# Mutating a minibinder against a bacterial HTH cro/C1-type domain-containing protein

Target sequence: MELKILKTRKDYKQALERFSELFQAVPGTKESDEADVLALLISNYEEEHFVINSPSPIEAIQYRMEQQGLTNKELADILGYKSRVTDLFKRNRKINLNMIRRLHEALHIPLETLIKEY

Starting binder, 85 residues: MEFPFREYSKEQRERLIRRARRVKYYVVDYLEEDLDISEEERERRRANADVMADLLEIMAEVDPPNAFDYDMLLHRVNKLRRKLQ

Modelled complex:
């Protein structure tokens, strides 16, 4: 694939298809070098066209709930508040410091994850 | 058949890990994209998702400060793998 800055959504999708074909290419081959270059081009397009996609505190909470089989009611008990859990998941209410402490202690979510902006 | 990643040297595996980390949406957006795809493309995505799952487990071991994020991504990849079967 020729080395060109990705300008359109079509360019991006074509680069992703080629990258998918080369993802497992053995290091030290021409194909591996092409994959590394494609990764750079794709990364550049993503940073120009997408909002930062690090996992949010909400995603981390949902992940732990799925992992532990917790219900929304059980999460509300952990947080000490009745019926505010849906507001958190709809992002109508942000977690505060007290919630962060309780989530960290009860669900073992790293503080660094819980304090991320979202 | 077994995935060849385990046959790579440590340095070669680390290069593959860096390649994977550079593209933020490869697993989430491309592999999860549910469009009309051929059976050949579905097979390729399954194979790549299997590789990504192994990479994320290794990344959690060699980069402990980010292990939680890798475990979260692994959870998403495993959901995808079930959908692709």
């Amino acid at each position: 694939m020729e080395l060109k800055i990705l300008k359109t959504r079509k360019d991006y999708k074509q680069a992703l298809e080629r990258f998918s074909e080369l993802f497992q290419a053995v290091p030290g081959t021409k194909e591996s070098d092409e994959a590394d270059v494609l990764a750079l081009l794709i990364s550049n397009y993503e940073e120009e066209h997408f909002v930062i996609n690090s996992p949010s505190p909400i995603e981390a909470i949902q992940y732990r709930m799925e992992q532990q089989g917790l219900t929304n009611k059980e999460l509300a008990d952990i947080l000490g508040y009745k019926s505010r859990v849906t507001d958190l998941f709809k992002r109508n209410r942000k977690i505060n410091l007290n919630m962060i402490r309780r989530l960290h202690e009860a669900l073992h979510i790293p503080l660094e994850t819980l304090i991320k902006e979202y | 058949m077994e995935f060849p990643f385990r046959e790579y040297s440590k340095e070669q595996r680390e290069r593959l890990i860096r390649r994977a980390r550079r593209v933020k949406y490869y697993v989430v957006d491309y592999l999860e994209e549910d469009l009309d795809i051929s059976e050949e493309e579905r097979e390729r995505r399954r194979a790549n998702a299997d590789v990504m799952a192994d990479l994320l487990e290794i990344m959690a071991e060699v980069d402990p400060p980010n292990a939680f994020d890798y475990d979260m991504l692994l959870h998403r990849v495993n959901k995808l793998r079930r959908k692709l079967q």

The site had two parts. Binder helices 1 and 2 met a hydrophobic patch around target F19, F23, A39 and I42, bordered by the acidic target residues D33 and D36. Helix 3 lay across target P55, A60, Y63 and I109.

All structures and effects on binding came from computational prediction, and none was measured. Each round mutated the best design so far, called the reference, and was compared with it. Target residues are identified as such; all others belong to the binder.

## Round 1

The first variant combined F3->Q, R22->Y, Y25->M and K79->Y. F3 had no steady target contact, R22 lay against target A39 and L40, Y25 touched target N53, and K79 formed a salt bridge with target E66.

It underperformed the starting design in silico. No reliable pose emerged, leaving the cause unresolved.

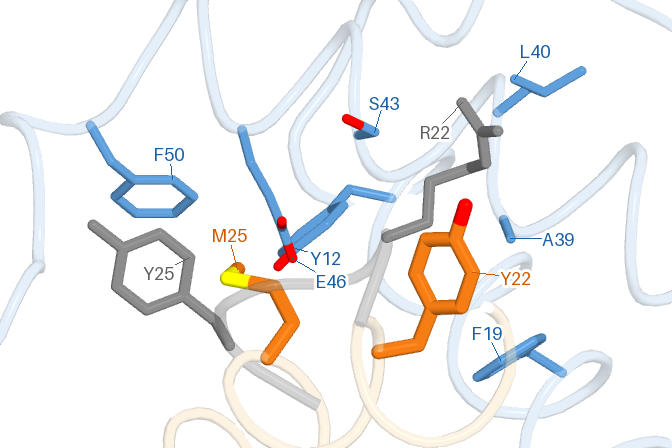
R22->Y and Y25->M overlaid on the reference pose near target A39, L40 and E46, with old side chains gray, new ones orange and target residues blue. In every panel, a dashed line is a polar contact in that particular model; some don't hold up in repeat predictions, and the text doesn't count them.

## Round 2

Y25->E replaced the ring resting on target N53 with a carboxylate. In silico, this mutant underperformed. It could not be placed confidently, but lost packing or repulsion from nearby target E46 may have contributed.

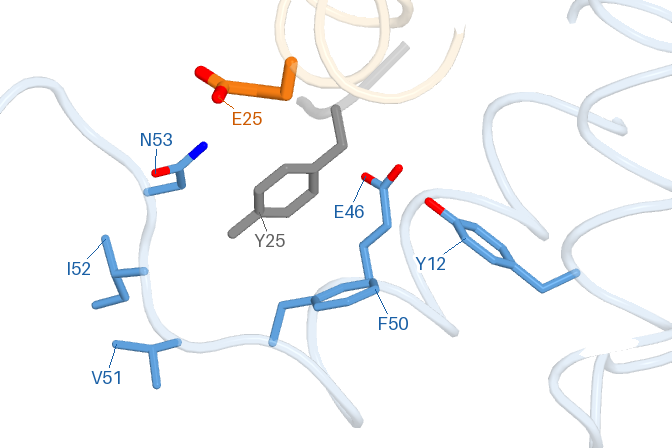
Y25->E overlaid on the reference pose near target E46 and N53.

## Round 3

Q12->E, R21->I, Y30->R and N48->T came together. Q12 touched target P27, R21 had no steady partner, Y30 covered target L16, E17 and S20, and N48 hydrogen-bonded to target S20 and Q24.

The combination underperformed in silico. Its pose was uncertain, so disrupted packing and hydrogen bonding around target S20 remained only a possible explanation.

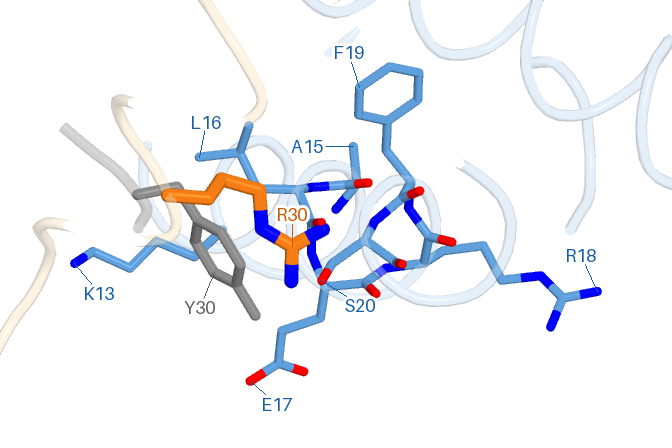
Y30->R overlaid on the reference pose near target L16, E17 and S20.

## Round 4

The mutations were F3->K, R22->H, V27->L and V62->E. Of the old residues, only R22 steadily touched the target, at A39 and L40.

This variant outperformed the start by a wide margin in silico and became the reference, carrying all four mutations forward. H22 kept the arginine's contacts, K3 and E62 made no steady ones, and L27 reached target F19, S20 and F23. Elsewhere, Q12 gained a hydrogen bond to the backbone of target A25, and R18 a salt bridge with target D36. The longer leucine plausibly filled space beside the aromatic rings, although no mutation was tested separately.

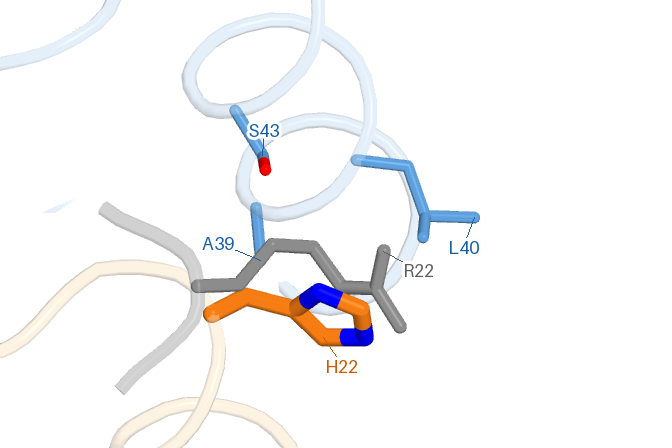
R22->H beside target A39, L40 and S43.

## Round 5

E11->I, R15->Y, V23->H and K79->N were applied. E11 and R15 touched target P27, and R15 also paired with target D33 and D36. V23 sat against target F19, A39 and I42, while K79 paired with target E66.

The design greatly underperformed in silico. The salt bridges from positions 15 and 79 vanished, and H23 lacked contact with target I42. Lost charge pairing and a polar ring in a hydrophobic patch were both plausible costs.

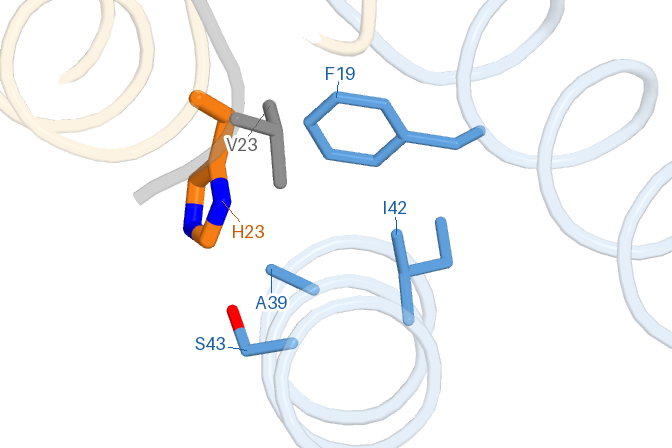
V23->H among target F19, A39 and I42.

## Round 6

Y8->Q altered a loop residue that hydrogen-bonded to target Q24. It roughly matched the reference in silico and was not retained. Q8 only grazed target Q24, suggesting that the bond contributed little.

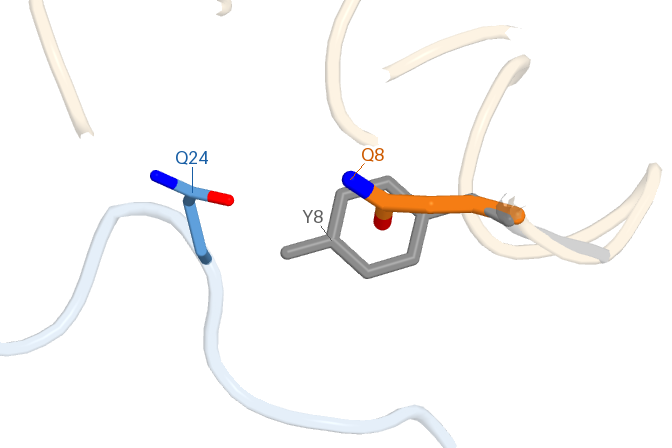
Y8->Q near target Q24.

## Round 7

This round joined E11->R, R18->D, H22->F and E33->I. E11 touched target P27, and H22 touched target A39 and L40. R18 and E33 formed salt bridges with target D36 and K13, respectively.

In silico, the variant underperformed heavily. F22 added contact with target S43, but both salt bridges disappeared. Their loss, with a new negative charge near target D36, may have outweighed the extra packing.

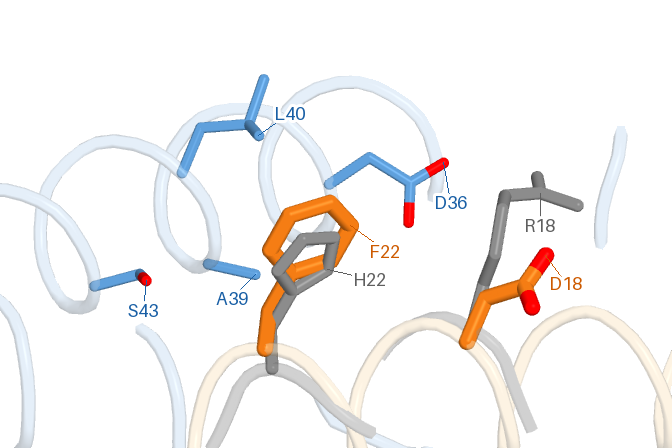
H22->F and R18->D near target D36, A39, L40 and S43.

## Round 8

V23->L lengthened a side chain seated against target F19, A39 and I42. The mutant underperformed in silico. L23 lost target I42, and neighbouring H22 lost target L40. Since both valine and leucine are hydrophobic, shape probably mattered: valine branches closer to the backbone.

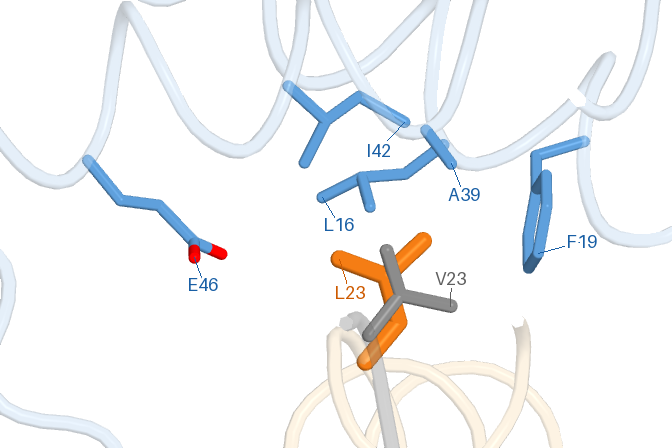
V23->L among target F19, A39 and I42.

## Round 9

R19->W, H22->Y, L31->N and F68->Y were combined. R19 lay against target F19, F23 and A35, hydrogen-bonded to target F23 and S32, and paired with target D36. H22 touched target A39 and L40, L31 grazed target S20, and F68 nestled among target residues including A60, Y63 and I109.

The set underperformed severely in silico and gave no dependable pose. Tryptophan was unlikely to reproduce arginine's polar network, though the other mutations could also have contributed.

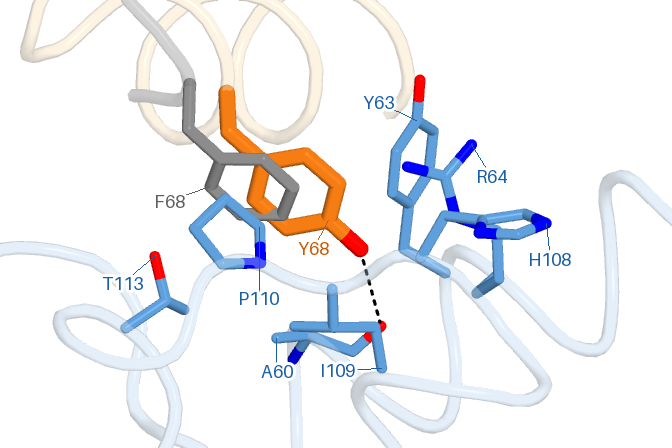
F68->Y among target A60, Y63, R64, I109, P110 and T113.

## Round 10

The variant carried E11->W, Y25->L, L31->T and K79->H. Previously, E11 touched target P27, Y25 rested on target N53 and P55, L31 brushed target S20, and K79 paired with target E66.

It underperformed in silico. L25 exchanged the ring's packing for a backbone hydrogen bond to target E46, T31 and H79 had no steady partners, and Q12 lost its bonds to the target backbone. New contacts elsewhere apparently did not compensate.

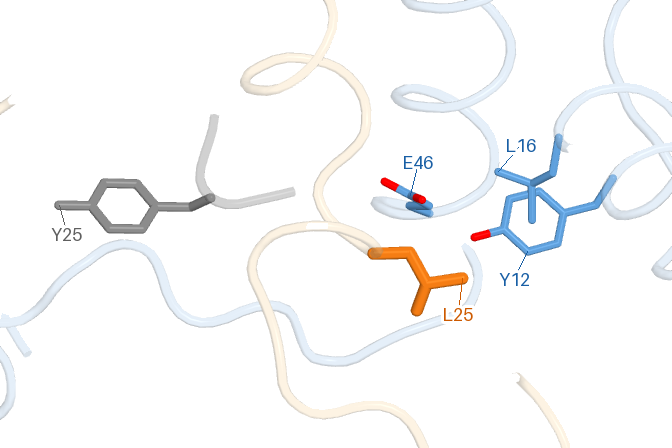
Y25->L near target Y12, L16 and E46, with the old binder overlaid on the new pose.

## Round 11

Q12->D, R44->K, A47->D and D69->N were introduced. Q12 hydrogen-bonded to the backbone of target Q24 and A25, R44 touched target E21, the A47 backbone bonded to target Q24, and D69 paired with target K116.

The result underperformed by a large margin in silico. D47 kept its backbone bond, but the other interactions just listed were lost. Aspartate's side chain cannot donate hydrogen bonds as glutamine's does, which may explain part of the decline.

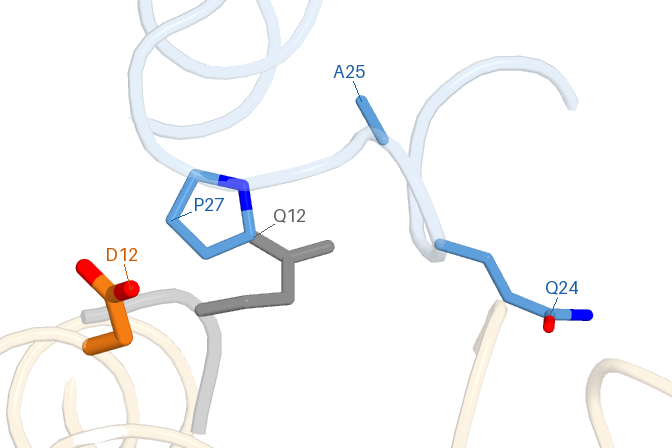
Q12->D beside target Q24, A25 and P27.

## Round 12

The mutations were Y8->S, R19->Y, L27->D and R44->K. Y8 bonded to target Q24, R19 linked the hydrophobic patch to target S32 and D36, L27 covered target F19, S20 and F23, and R44 touched target E21.

In silico, this design greatly underperformed, and its placement was uncertain. Removing the arginine and putting a charge against aromatic rings were both likely penalties.

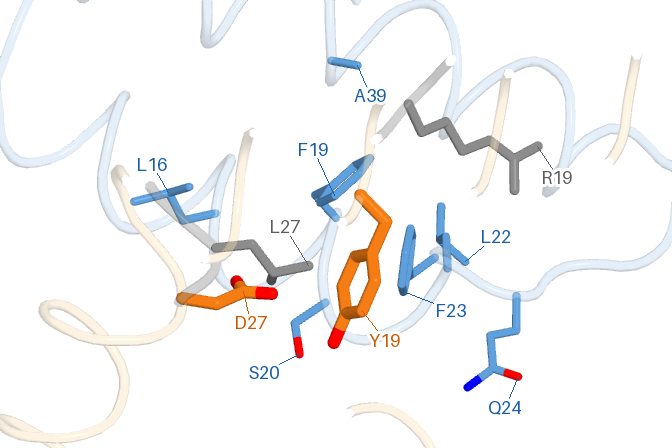
R19->Y and L27->D overlaid on the reference pose near target F19, S20 and F23.

## Round 13

V23->I, Y26->G, Y30->F and S38->D were tested together. V23 contacted target F19, A39 and I42; Y26, target E46 and N53; and Y30, target E17 and S20. S38 had no steady partner.

The variant ran about level with the reference in silico and was set aside. I23, branched like valine, preserved contact with target I42. F30 kept the ring's packing and added target L16, whereas G26 made only glancing contacts. Neither the ring at 26 nor the hydroxyl at 30 seemed essential, although opposing effects could have cancelled.

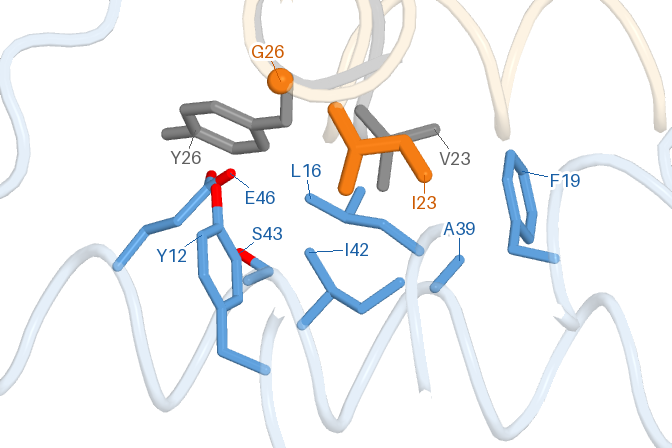
Y26->G and V23->I near target L16, F19, I42 and E46.

## Round 14

V51->R replaced a small hydrophobic residue lying against target F23 and Q24. This mutation underperformed sharply in silico. R51 bonded to the backbone of target S20 but gave up valine's packing, and Y8, E11 and Q12 also lost contacts. The long, charged side chain probably shifted the binder.

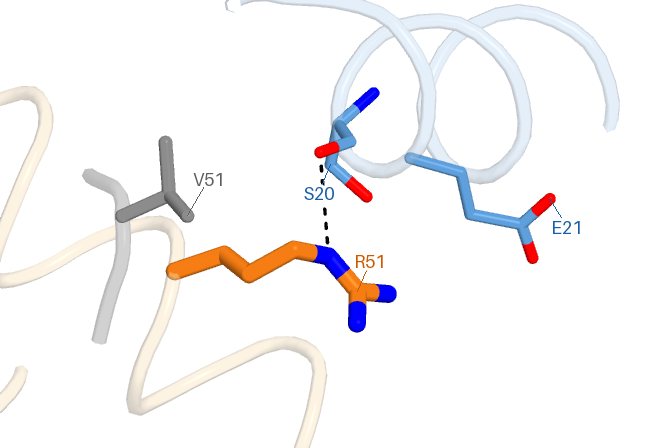
V51->R near target S20 and E21, with the old binder overlaid on the new pose.

## Round 15

R19->I changed the residue that joined hydrophobic packing to polar bonds with target F23, S32 and D36. The mutant underperformed severely in silico. I19 still touched target F19 and F23, but the hydrogen bonds and salt bridge were gone, and H22 lost its packing. Hydrophobic contact alone appeared insufficient, consistent with the tryptophan and tyrosine variants.

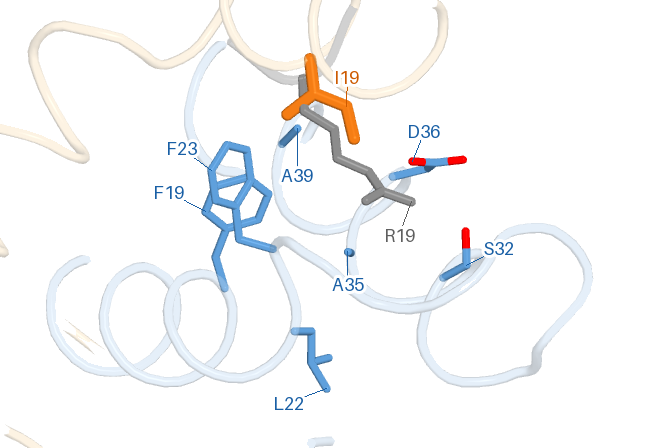
R19->I near target F19, F23, S32 and D36.

## Round 16

K79->N, part of round 5, was tested alone on the lysine that paired with target E66. Performance in silico was essentially unchanged, and the reference stayed. N79 had no steady contact, so this salt bridge seemed dispensable, and the decline in round 5 more likely involved the other mutations.

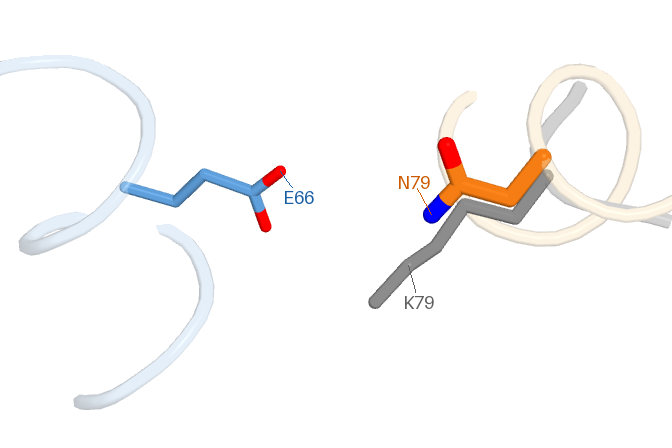
K79->N near target E66.

## Round 17

Y26->V replaced a ring that touched target E46 and N53. The variant outperformed the reference in silico and took its place. V26 kept contact with target E46 and traded target N53 for target L16, while H22 gained target S43. A compact hydrophobic side chain may have seated helix 1 better, providing packing that glycine could not.

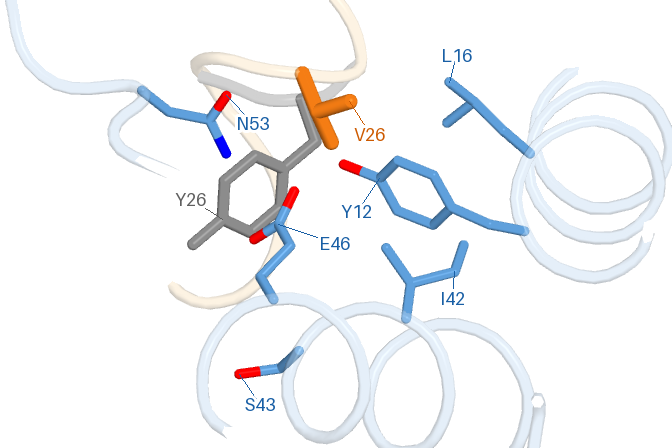
Y26->V near target L16, S43, E46 and N53.

## Round 18

Y25->H altered the ring now spanning target N53, S54 and P55. In silico, it underperformed. H25 touched target N53 and bonded to its backbone but no longer reached target S54 or P55. Tyrosine's broader surface probably suited this loop better.

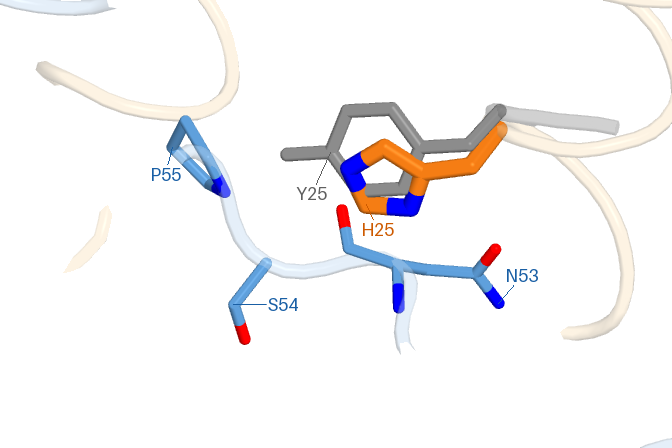
Y25->H beside target N53, S54 and P55.

## What the predictions favored

The best design came from round 17 and far outperformed the start in silico, with a confidently predicted interface. It carried F3->K, R22->H, Y26->V, V27->L and V62->E.

Final sequence: MEKPFREYSKEQRERLIRRARHVKYVLVDYLEEDLDISEEERERRRANADVMADLLEIMAEEDPPNAFDYDMLLHRVNKLRRKLQ

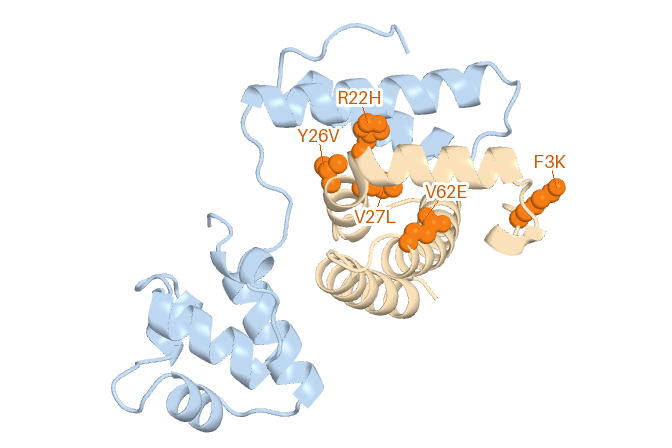
The final complex, with the target pale blue, the binder pale orange and side chains that differ from the start as orange spheres.

The predictions favored closely fitted aliphatic side chains on and around the hydrophobic patch: valine (or perhaps isoleucine) at 23, valine at 26 and 51, and probably leucine at 27. They also favored arginine at 19, linking that patch to target S32 and D36, and tyrosine at 25 along the target loop. Support for the hydrogen bonds of Q12 and N48, and for positive charge facing target D33 and D36 from positions 15 and 18, came only from combined mutations. F68 and M72 covered the second part of the site but were never varied alone.

Positions 8 and 79 each tolerated a neutral polar replacement. For predicted binding, the changes to avoid were removing arginine's polar bonds at 19, placing leucine at 23, shrinking or removing the ring at 25, and introducing charge against target F23 from position 51 or, probably, 27.